Mutations in a nanobody designed against a CENP-V/GFA domain protein

The target, a CENP-V/GFA domain-containing protein from Ascomycota: MRTGYCEVPHTDRGNHSVAGIVTDEFLDFSASRGNDLRQAGLTNGCKWCLCVSRWKEAFDARTGDADPKVPKVVLRATNESALKGVPIDALTKFAVDAEAPNATSSS

The starting nanobody, numbered sequentially rather than by an antibody scheme: QVQLQESGGGLVQPGGSLRLSCAASGSISSDDLMGWYRQAPGKQREPVAISRYRLSPLYAEPVKGRFTISRDNAQNKVYLQMNSLKPEDTAVYYCWLYDIPRGTHSWGQGTQVTVSS

Modelled complex:
Amino acid sequence: MRTGYCEVPHTDRGNHSVAGIVTDEFLDFSASRGNDLRQAGLTNGCKWCLCVSRWKEAFDARTGDADPKVPKVVLRATNESALKGVPIDALTKFAVDAEAPNATSSS
Amino acid sequence: QVQLQESGGGLVQPGGSLRLSCAASGSISSDDLMGWYRQAPGKQREPVAISRYRLSPLYAEPVKGRFTISRDNAQNKVYLQMNSLKPEDTAVYYCWLYDIPRGTHSWGQGTQVTVSS
Repeated sequence: MRTGYCEVPHTDRGNHSVAGIVTDEFLDFSASRGNDLRQAGLTNGCKWCLCVSRWKEAFDARTGDADPKVPKVVLRATNESALKGVPIDALTKFAVDAEAPNATSSS
Repeated sequence: QVQLQESGGGLVQPGGSLRLSCAASGSISSDDLMGWYRQAPGKQREPVAISRYRLSPLYAEPVKGRFTISRDNAQNKVYLQMNSLKPEDTAVYYCWLYDIPRGTHSWGQGTQVTVSS
């Protein structure tokens, strides 16, 4: 966070590797799953190095590719250890700095 | 606007190697993302490898350990070294760039890679 990148040292057992932009929907969802980031001071629009498993919970619970509960990903700042929990195409589907939003996608 | 031109595709036998090159023209920054996507017939375009400033590259799981992305900022090029190629790697490979200041994507025209005996 201080460097603008999610640096995940080997001591980071939570694997806080996903550089995400949280939403109120994610904050509510993740709190309902026992991860209350509002108590850490996060609000809608905050950039945060998320635990990959918590990002994956929201991803797996999505109702579509536009579901606001899934935090957008900043790939330039996301650590490669996120790939231990989710595949790269899941990250790029929600990345602000990879595949463009659905309006420009070839799929 | 950045223009991208791929080269190095072709026909190769299983187990073989190819090195793809992508030359970027125009104004690019070392902070910009560059990488490779691929699209097999009848499938969606998928990320293969993404080179990033200050962090290790990201690789798709099927290519991890076989493909290596590298970047030459002095020449504005990105490379994909593809080793131990499999028929499943057959696709059109697209060079890709994300321009951080402008927030825009640039794509090459694609280069065909065919892995067949």

All structures and binding effects described here were computed, not measured.

Mutant 1. Ile100Tyr and His105Asn changed the binder's CDR3, where Ile100 had rested against target Arg76 and His105 against target Ala98 and Glu99. Given these mutations, the binder was predicted to bind far better, and it became the template. Tyr100 kept the Arg76 contact and added a hydrogen bond to target Asp97, while Asn105 hydrogen-bonded to the Glu99 backbone. These bonds probably outweighed a lost contact between binder Trp96 and Asp97, although neither mutation was tested alone.

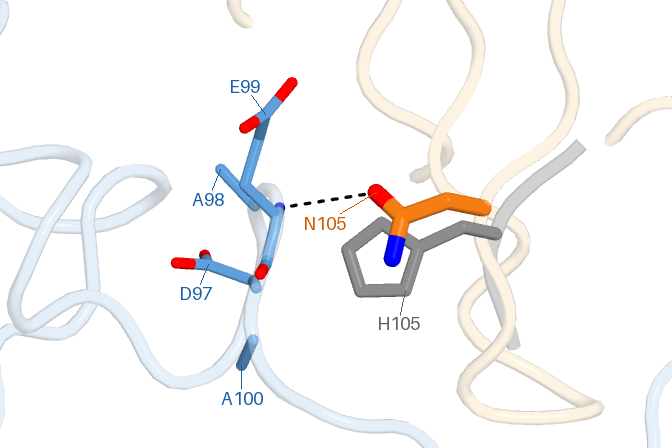
His105Asn beside target Asp97, Ala98, Glu99 and Ala100, with the old side chain gray, the new one orange and target residues blue. Dashes in these pictures mark polar contacts in a single prediction; a bond that most other predictions lack is treated as absent in the text.

Mutant 2. Arg54Leu, Leu55Trp and Ser56Lys altered CDR2. Arg54 had touched target Tyr5, Leu55 target Tyr5 and Ala77, and Ser56 target Glu80. This mutant was modelled as binding far worse, and the template was kept. Lys56 formed a salt bridge with Glu80, but Leu54 had no stable partner and Trp55 retained only Tyr5. The lost contacts, or the bulk of tryptophan, may have cost more than the charge pair supplied.

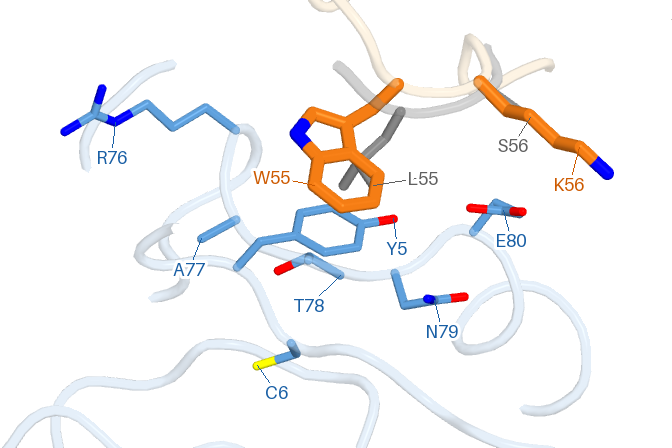
Leu55Trp and Ser56Lys near target Tyr5, Ala77 and Glu80.

Mutant 3. Asp31Ser in CDR1 accompanied Arg52Tyr in CDR2. Asp31 had formed a salt bridge with target Arg76, and Arg52 had hydrogen-bonded to the backbone of target Leu75 and Thr78. The prediction was greatly impaired binding, so the template stood. No reliable bound arrangement emerged. Arginine can donate hydrogen bonds to several backbone carbonyls at once, which tyrosine cannot, though the change at 31 might also have contributed.

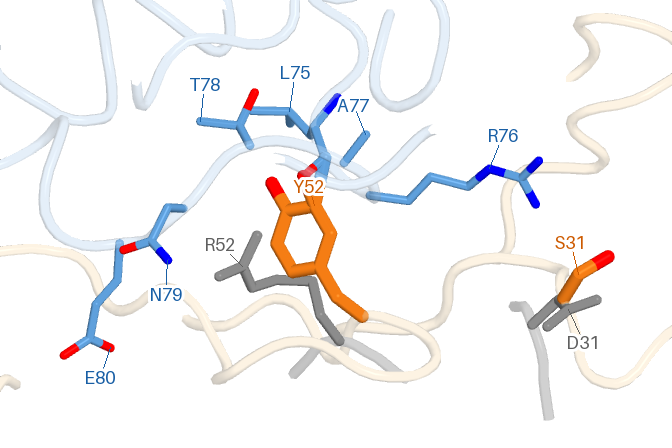
Arg52Tyr and Asp31Ser near target Leu75, Arg76 and Thr78.

Mutant 4. Arg54Pro and Leu58Asp replaced two CDR2 residues, the first lying against target Tyr5 and the second against target Glu80, Leu83 and Ile88. The computed result was a large regression from the template, which was retained. The mutant could not be placed with certainty. Aspartate would plausibly be a poor fit beside two hydrophobic side chains and a glutamate, and proline may have distorted the loop.

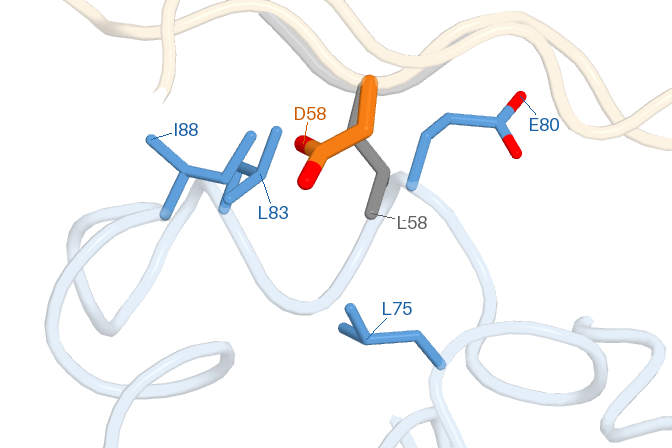
Leu58Asp, overlaid on the template's pose, with target Leu75, Glu80, Leu83 and Ile88.

Mutant 5. Arg52Tyr was paired with Ser56Asp, changing the CDR2 residues that had bonded to the target's Leu75 and Thr78 backbone and touched its Glu80, respectively. With this pair, the binder was expected to bind far less avidly, and the template stayed. Its position on the target was again uncertain. Besides removing the arginine's hydrogen-bond donors, the mutations probably set one negative charge against another at Glu80.

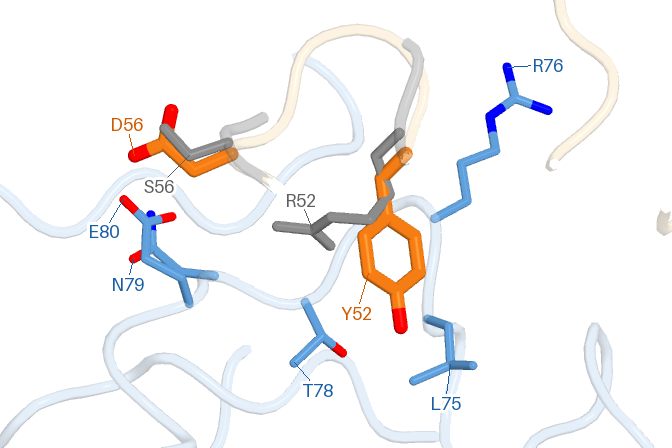
Arg52Tyr and Ser56Asp, overlaid on the template's pose, with target Leu75, Thr78 and Glu80.

Mutant 6. Ser56Leu, Tyr100Met and Asn105Thr were combined. Ser56 had touched target Glu80, Tyr100 had contacted target Arg76 and bonded to target Asp97, and Asn105 had bonded to the backbone of target Glu99. So altered, the binder was predicted to bind far worse, and the mutations were dropped. Leu56, Met100 and Thr105 still touched Glu80, Arg76 and Glu99, respectively, but both hydrogen bonds had gone. Contact alone seemed an inadequate substitute at this acidic surface.

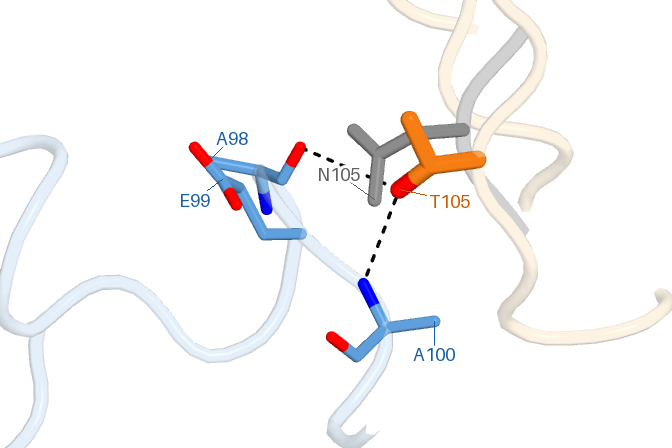
Asn105Thr beside target Ala98, Glu99 and Ala100.

Mutant 7. Leu33Lys in CDR1 came with Ile50Leu and Tyr59Val in CDR2. Leu33 had lain against target Arg76 and Asp97, and Ile50 against target Ile88, while Tyr59 had only grazed target Leu83 and Ile88. This mutant was computed to bind far worse, leaving the template unchanged. No dependable complex was obtained, so the cause was unclear. Lysine may have been repelled by Arg76, or the other mutations may have spoiled the hydrophobic fit around Ile88.

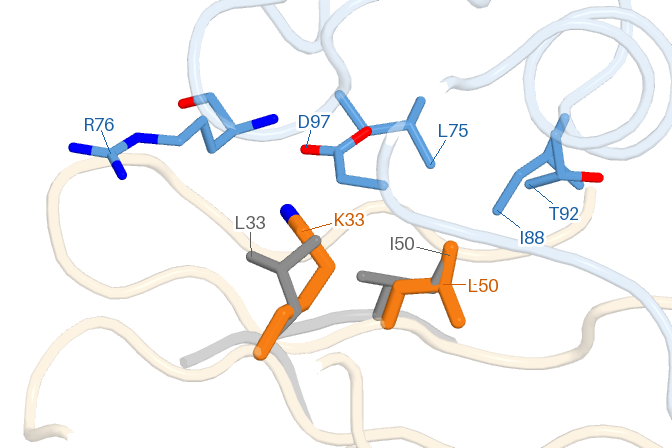
Leu33Lys and Ile50Leu near target Arg76, Ile88 and Asp97.

Mutant 8. Tyr98Asn and Thr104Ile both fell in CDR3. Tyr98 had hydrogen-bonded to the backbone of target Val96 and touched target Asp97, whereas Thr104 had no lasting target contact. The model indicated essentially unaltered binding, and the template was kept. Asn98 still touched Asp97 and made a backbone hydrogen bond with target Arg76, while Ile104 remained unengaged. Binder Ile50 and Leu58 also reached target Leu75. One set of interactions had apparently been traded for another of similar value.

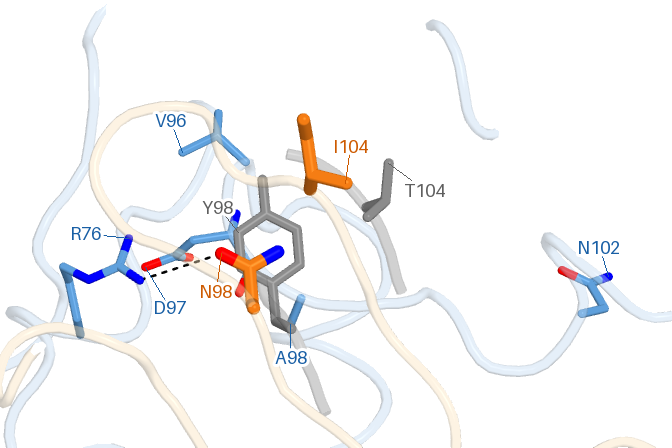
Tyr98Asn and Thr104Ile with target Arg76, Val96, Asp97 and Asn102.

Mutant 9. Asp31Glu lengthened the CDR1 residue paired with target Arg76, and Leu55Gly removed the CDR2 side chain lying against target Tyr5 and Ala77. The computed result was no appreciable change from the template, which remained in use. Glu31 preserved the salt bridge, Gly55 merely brushed target Tyr5 and Glu80, and framework Gln44 of the binder gained a hydrogen bond to target Asn102. The leucine's contacts thus seemed either minor or readily compensated.

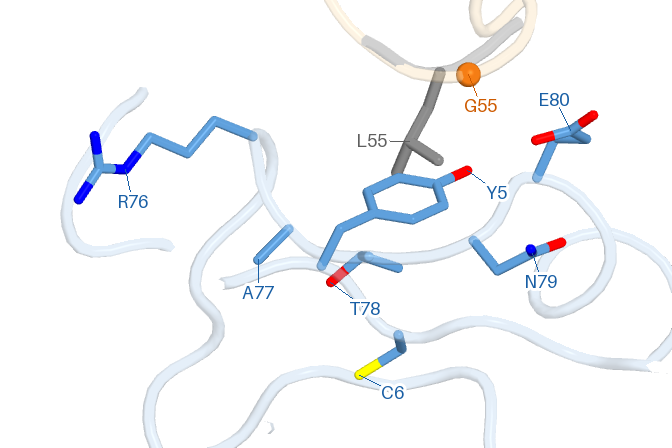
Leu55Gly near target Tyr5, Ala77 and Glu80.

Mutant 10. Ser30Glu and Leu33Thr in CDR1 joined Tyr100Phe in CDR3. Ser30 had no regular partner, but Leu33 and Tyr100 had both contacted target Arg76 and Asp97, the tyrosine through a hydrogen bond to Asp97 as well. With these mutations, the binder was expected to bind far less avidly, and the template stood. The modelled complex was unreliable. Phenylalanine lacks the hydrogen-bonding hydroxyl and threonine is more polar than leucine, so two contacts with the same patch may have weakened together.

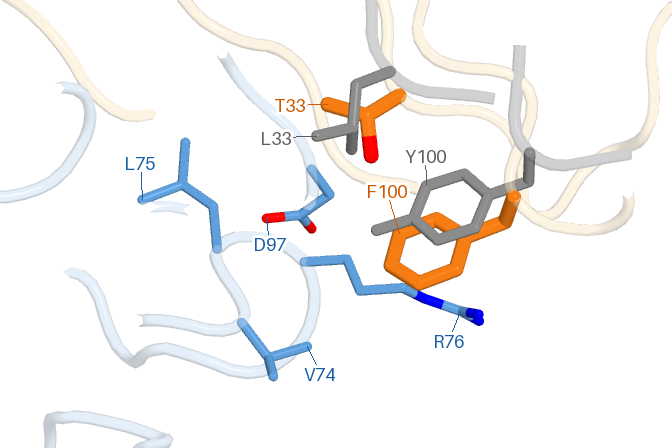
Tyr100Phe and Leu33Thr near target Arg76 and Asp97.

Mutant 11. Tyr100Val and Thr104Ser shortened two CDR3 side chains. Tyr100 had spanned target Arg76 and Asp97, while Thr104 had made no consistent contact. Given this pair, the binder was predicted to bind worse, and neither mutation was kept. Val100 touched only Arg76, and Ser104 found no partner. Loss of the Asp97 contact and hydrogen bond was the likelier explanation.

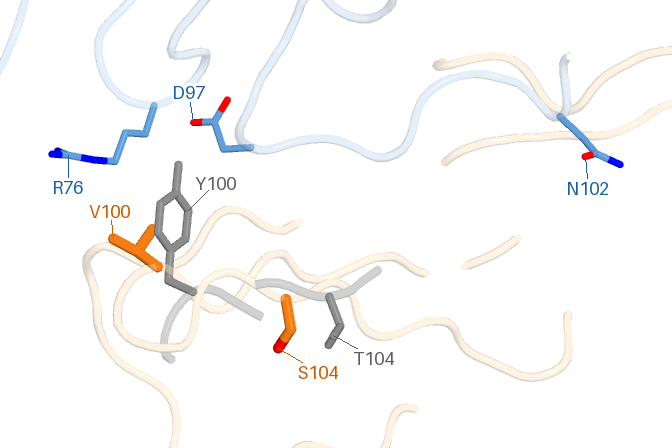
Tyr100Val and Thr104Ser with target Arg76, Asp97 and Asn102.

Mutant 12. Ser56Gly removed the CDR2 side chain beside target Glu80, and Tyr100Trp enlarged the CDR3 ring that had touched target Arg76 and bonded to target Asp97. This mutant was predicted to bind worse, so the template stayed. Gly56 scarcely reached Glu80. Trp100 contacted Arg76, Asp97 and also target Val74, but made no hydrogen bond. Extra surface apparently did not repay the lost bond, although the glycine may have shared responsibility.

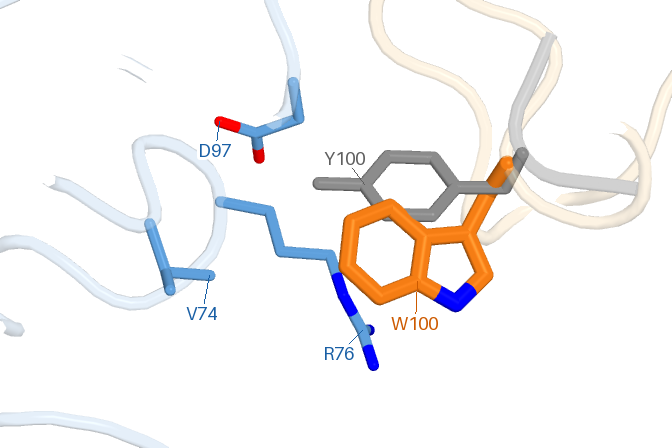
Tyr100Trp beside target Val74, Arg76 and Asp97.

Mutant 13. Arg52Tyr in CDR2 was combined with Thr104Trp in CDR3. Arg52 had gripped the backbone of target Leu75 and Thr78, while Thr104 had no fixed partner. The prediction was greatly impaired binding, and the template was retained. No convincing bound position was found. All three mutants carrying Arg52Tyr had behaved this way despite different accompanying mutations, which pointed to the arginine as an anchor, though it was never changed alone.

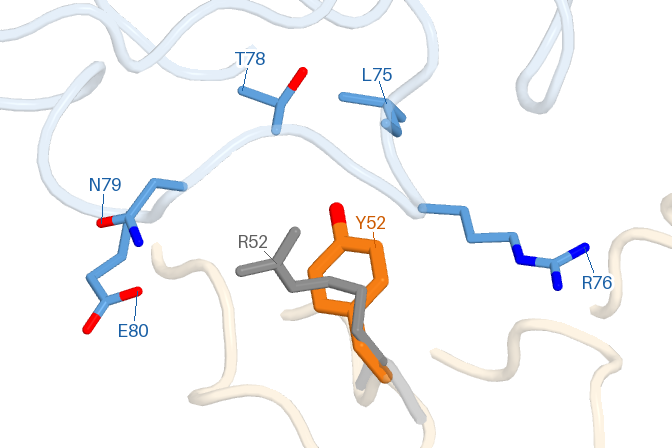
Arg52Tyr, overlaid on the template's pose, with target Leu75, Arg76 and Thr78.

Mutant 14. Leu58Val in CDR2 accompanied Tyr98Ile in CDR3. Leu58 had contacted target Glu80, Leu83 and Ile88, and Tyr98 had touched target Asp97 and bonded to the backbone of target Val96. The computed result was a large regression from the template, and the pair was discarded. The binding geometry was unresolved. Valine may have been too short for the hydrophobic patch, while isoleucine, unlike tyrosine or asparagine, offered no polar group at position 98.

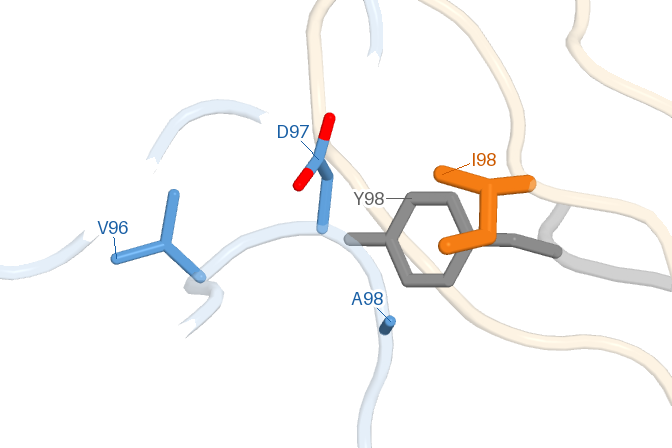
Tyr98Ile beside target Val96, Asp97 and Ala98.

Mutant 15. Asp31Tyr and Leu33Pro changed CDR1, where Asp31 had formed a salt bridge with target Arg76 and Leu33 had touched both Arg76 and target Asp97. With these mutations, the binder was expected to bind more avidly, and it became the template. Tyr31 had no stable contact and Pro33 touched only Asp97, but binder Asp32 and Arg52 now met Arg76. The salt bridge from position 31 therefore appeared dispensable. The contacts did not clearly explain the gain, although proline may have stiffened the loop favorably.

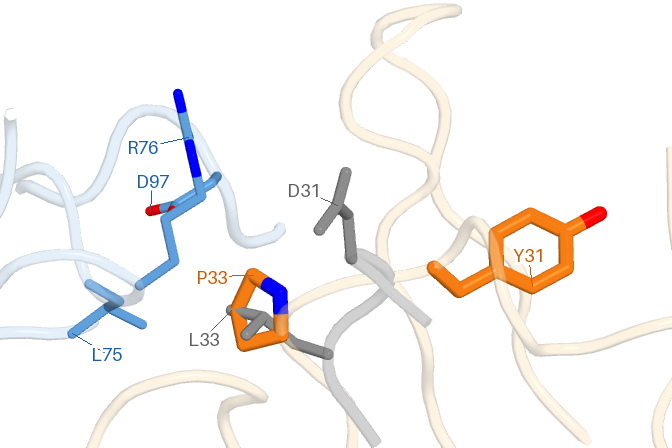
Leu33Pro and Asp31Tyr near target Leu75, Arg76 and Asp97.

Mutant 16. Ser56Arg in CDR2 came with Tyr98Arg and Gly103Arg in CDR3. In the current template, Ser56 had only skimmed target Glu80, Tyr98 had touched target Asp97, and Gly103 had no lasting contact. Given these mutations, the binder was predicted to bind better, and all three were kept. Arg56 formed a salt bridge with Glu80, Arg98 touched Asp97 and hydrogen-bonded to the backbone of target Val96, and Arg103 remained unengaged. Binder Tyr37 also bonded to the backbone of target Glu99. Positive charge probably suited these acidic surroundings, though lysine's similar bridge in mutant 2 showed that one charge pair was no guarantee.

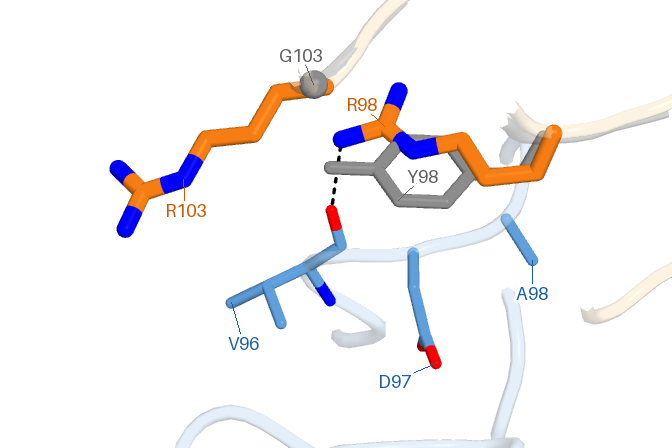
Tyr98Arg and Gly103Arg with target Val96, Asp97 and Ala98.

Mutant 16 was the best design overall, predicted to bind far better than the starting nanobody, with a confidently modelled interface. It carried Asp31Tyr, Leu33Pro, Ser56Arg, Tyr98Arg, Ile100Tyr, Gly103Arg and His105Asn.

Its sequence was: QVQLQESGGGLVQPGGSLRLSCAASGSISSYDPMGWYRQAPGKQREPVAISRYRLRPLYAEPVKGRFTISRDNAQNKVYLQMNSLKPEDTAVYYCWLRDYPRRTNSWGQGTQVTVSS

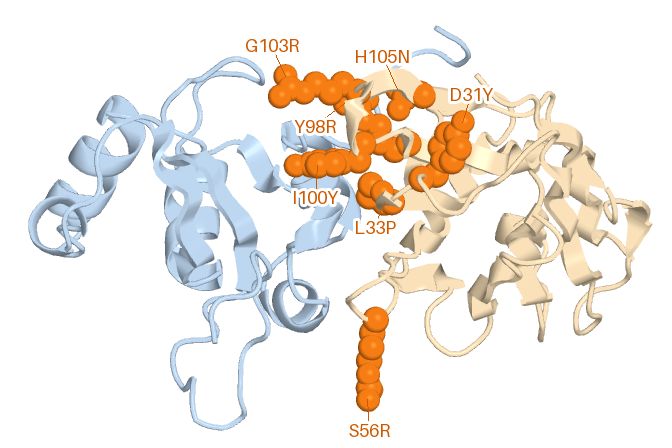
The final complex, with the target pale blue, the binder pale orange and side chains that differ from the start shown as orange spheres.

The predictions favored a binder that combined hydrophobic contact with well-placed polar groups. Binder Pro47, Ile50 and Leu58 covered the target's Leu75, Leu83 and Ile88 patch, with Arg52 bonded to the neighboring target backbone. Binder Arg54 and Arg56 paired with target Glu7 and Glu80, and binder Asp32 with target Arg76.

Along the target's Val96 to Glu99 stretch, the predictions favored hydrogen-bonding side chains such as binder Tyr37, Arg98 and Asn105, flanked by Pro33, Trp96 and Trp107. Tyrosine was preferred at binder position 100, although in the final model it contacted only target Arg76. Binder positions 31, 55 and 104 appeared more tolerant.

The disfavored changes were replacing binder Arg52, Arg54 or Tyr100, shortening or charging Leu58, placing an acid at 56 opposite target Glu80, and putting a nonpolar side chain at 98. Because every mutant carried several mutations, each of these preferences remained an inference.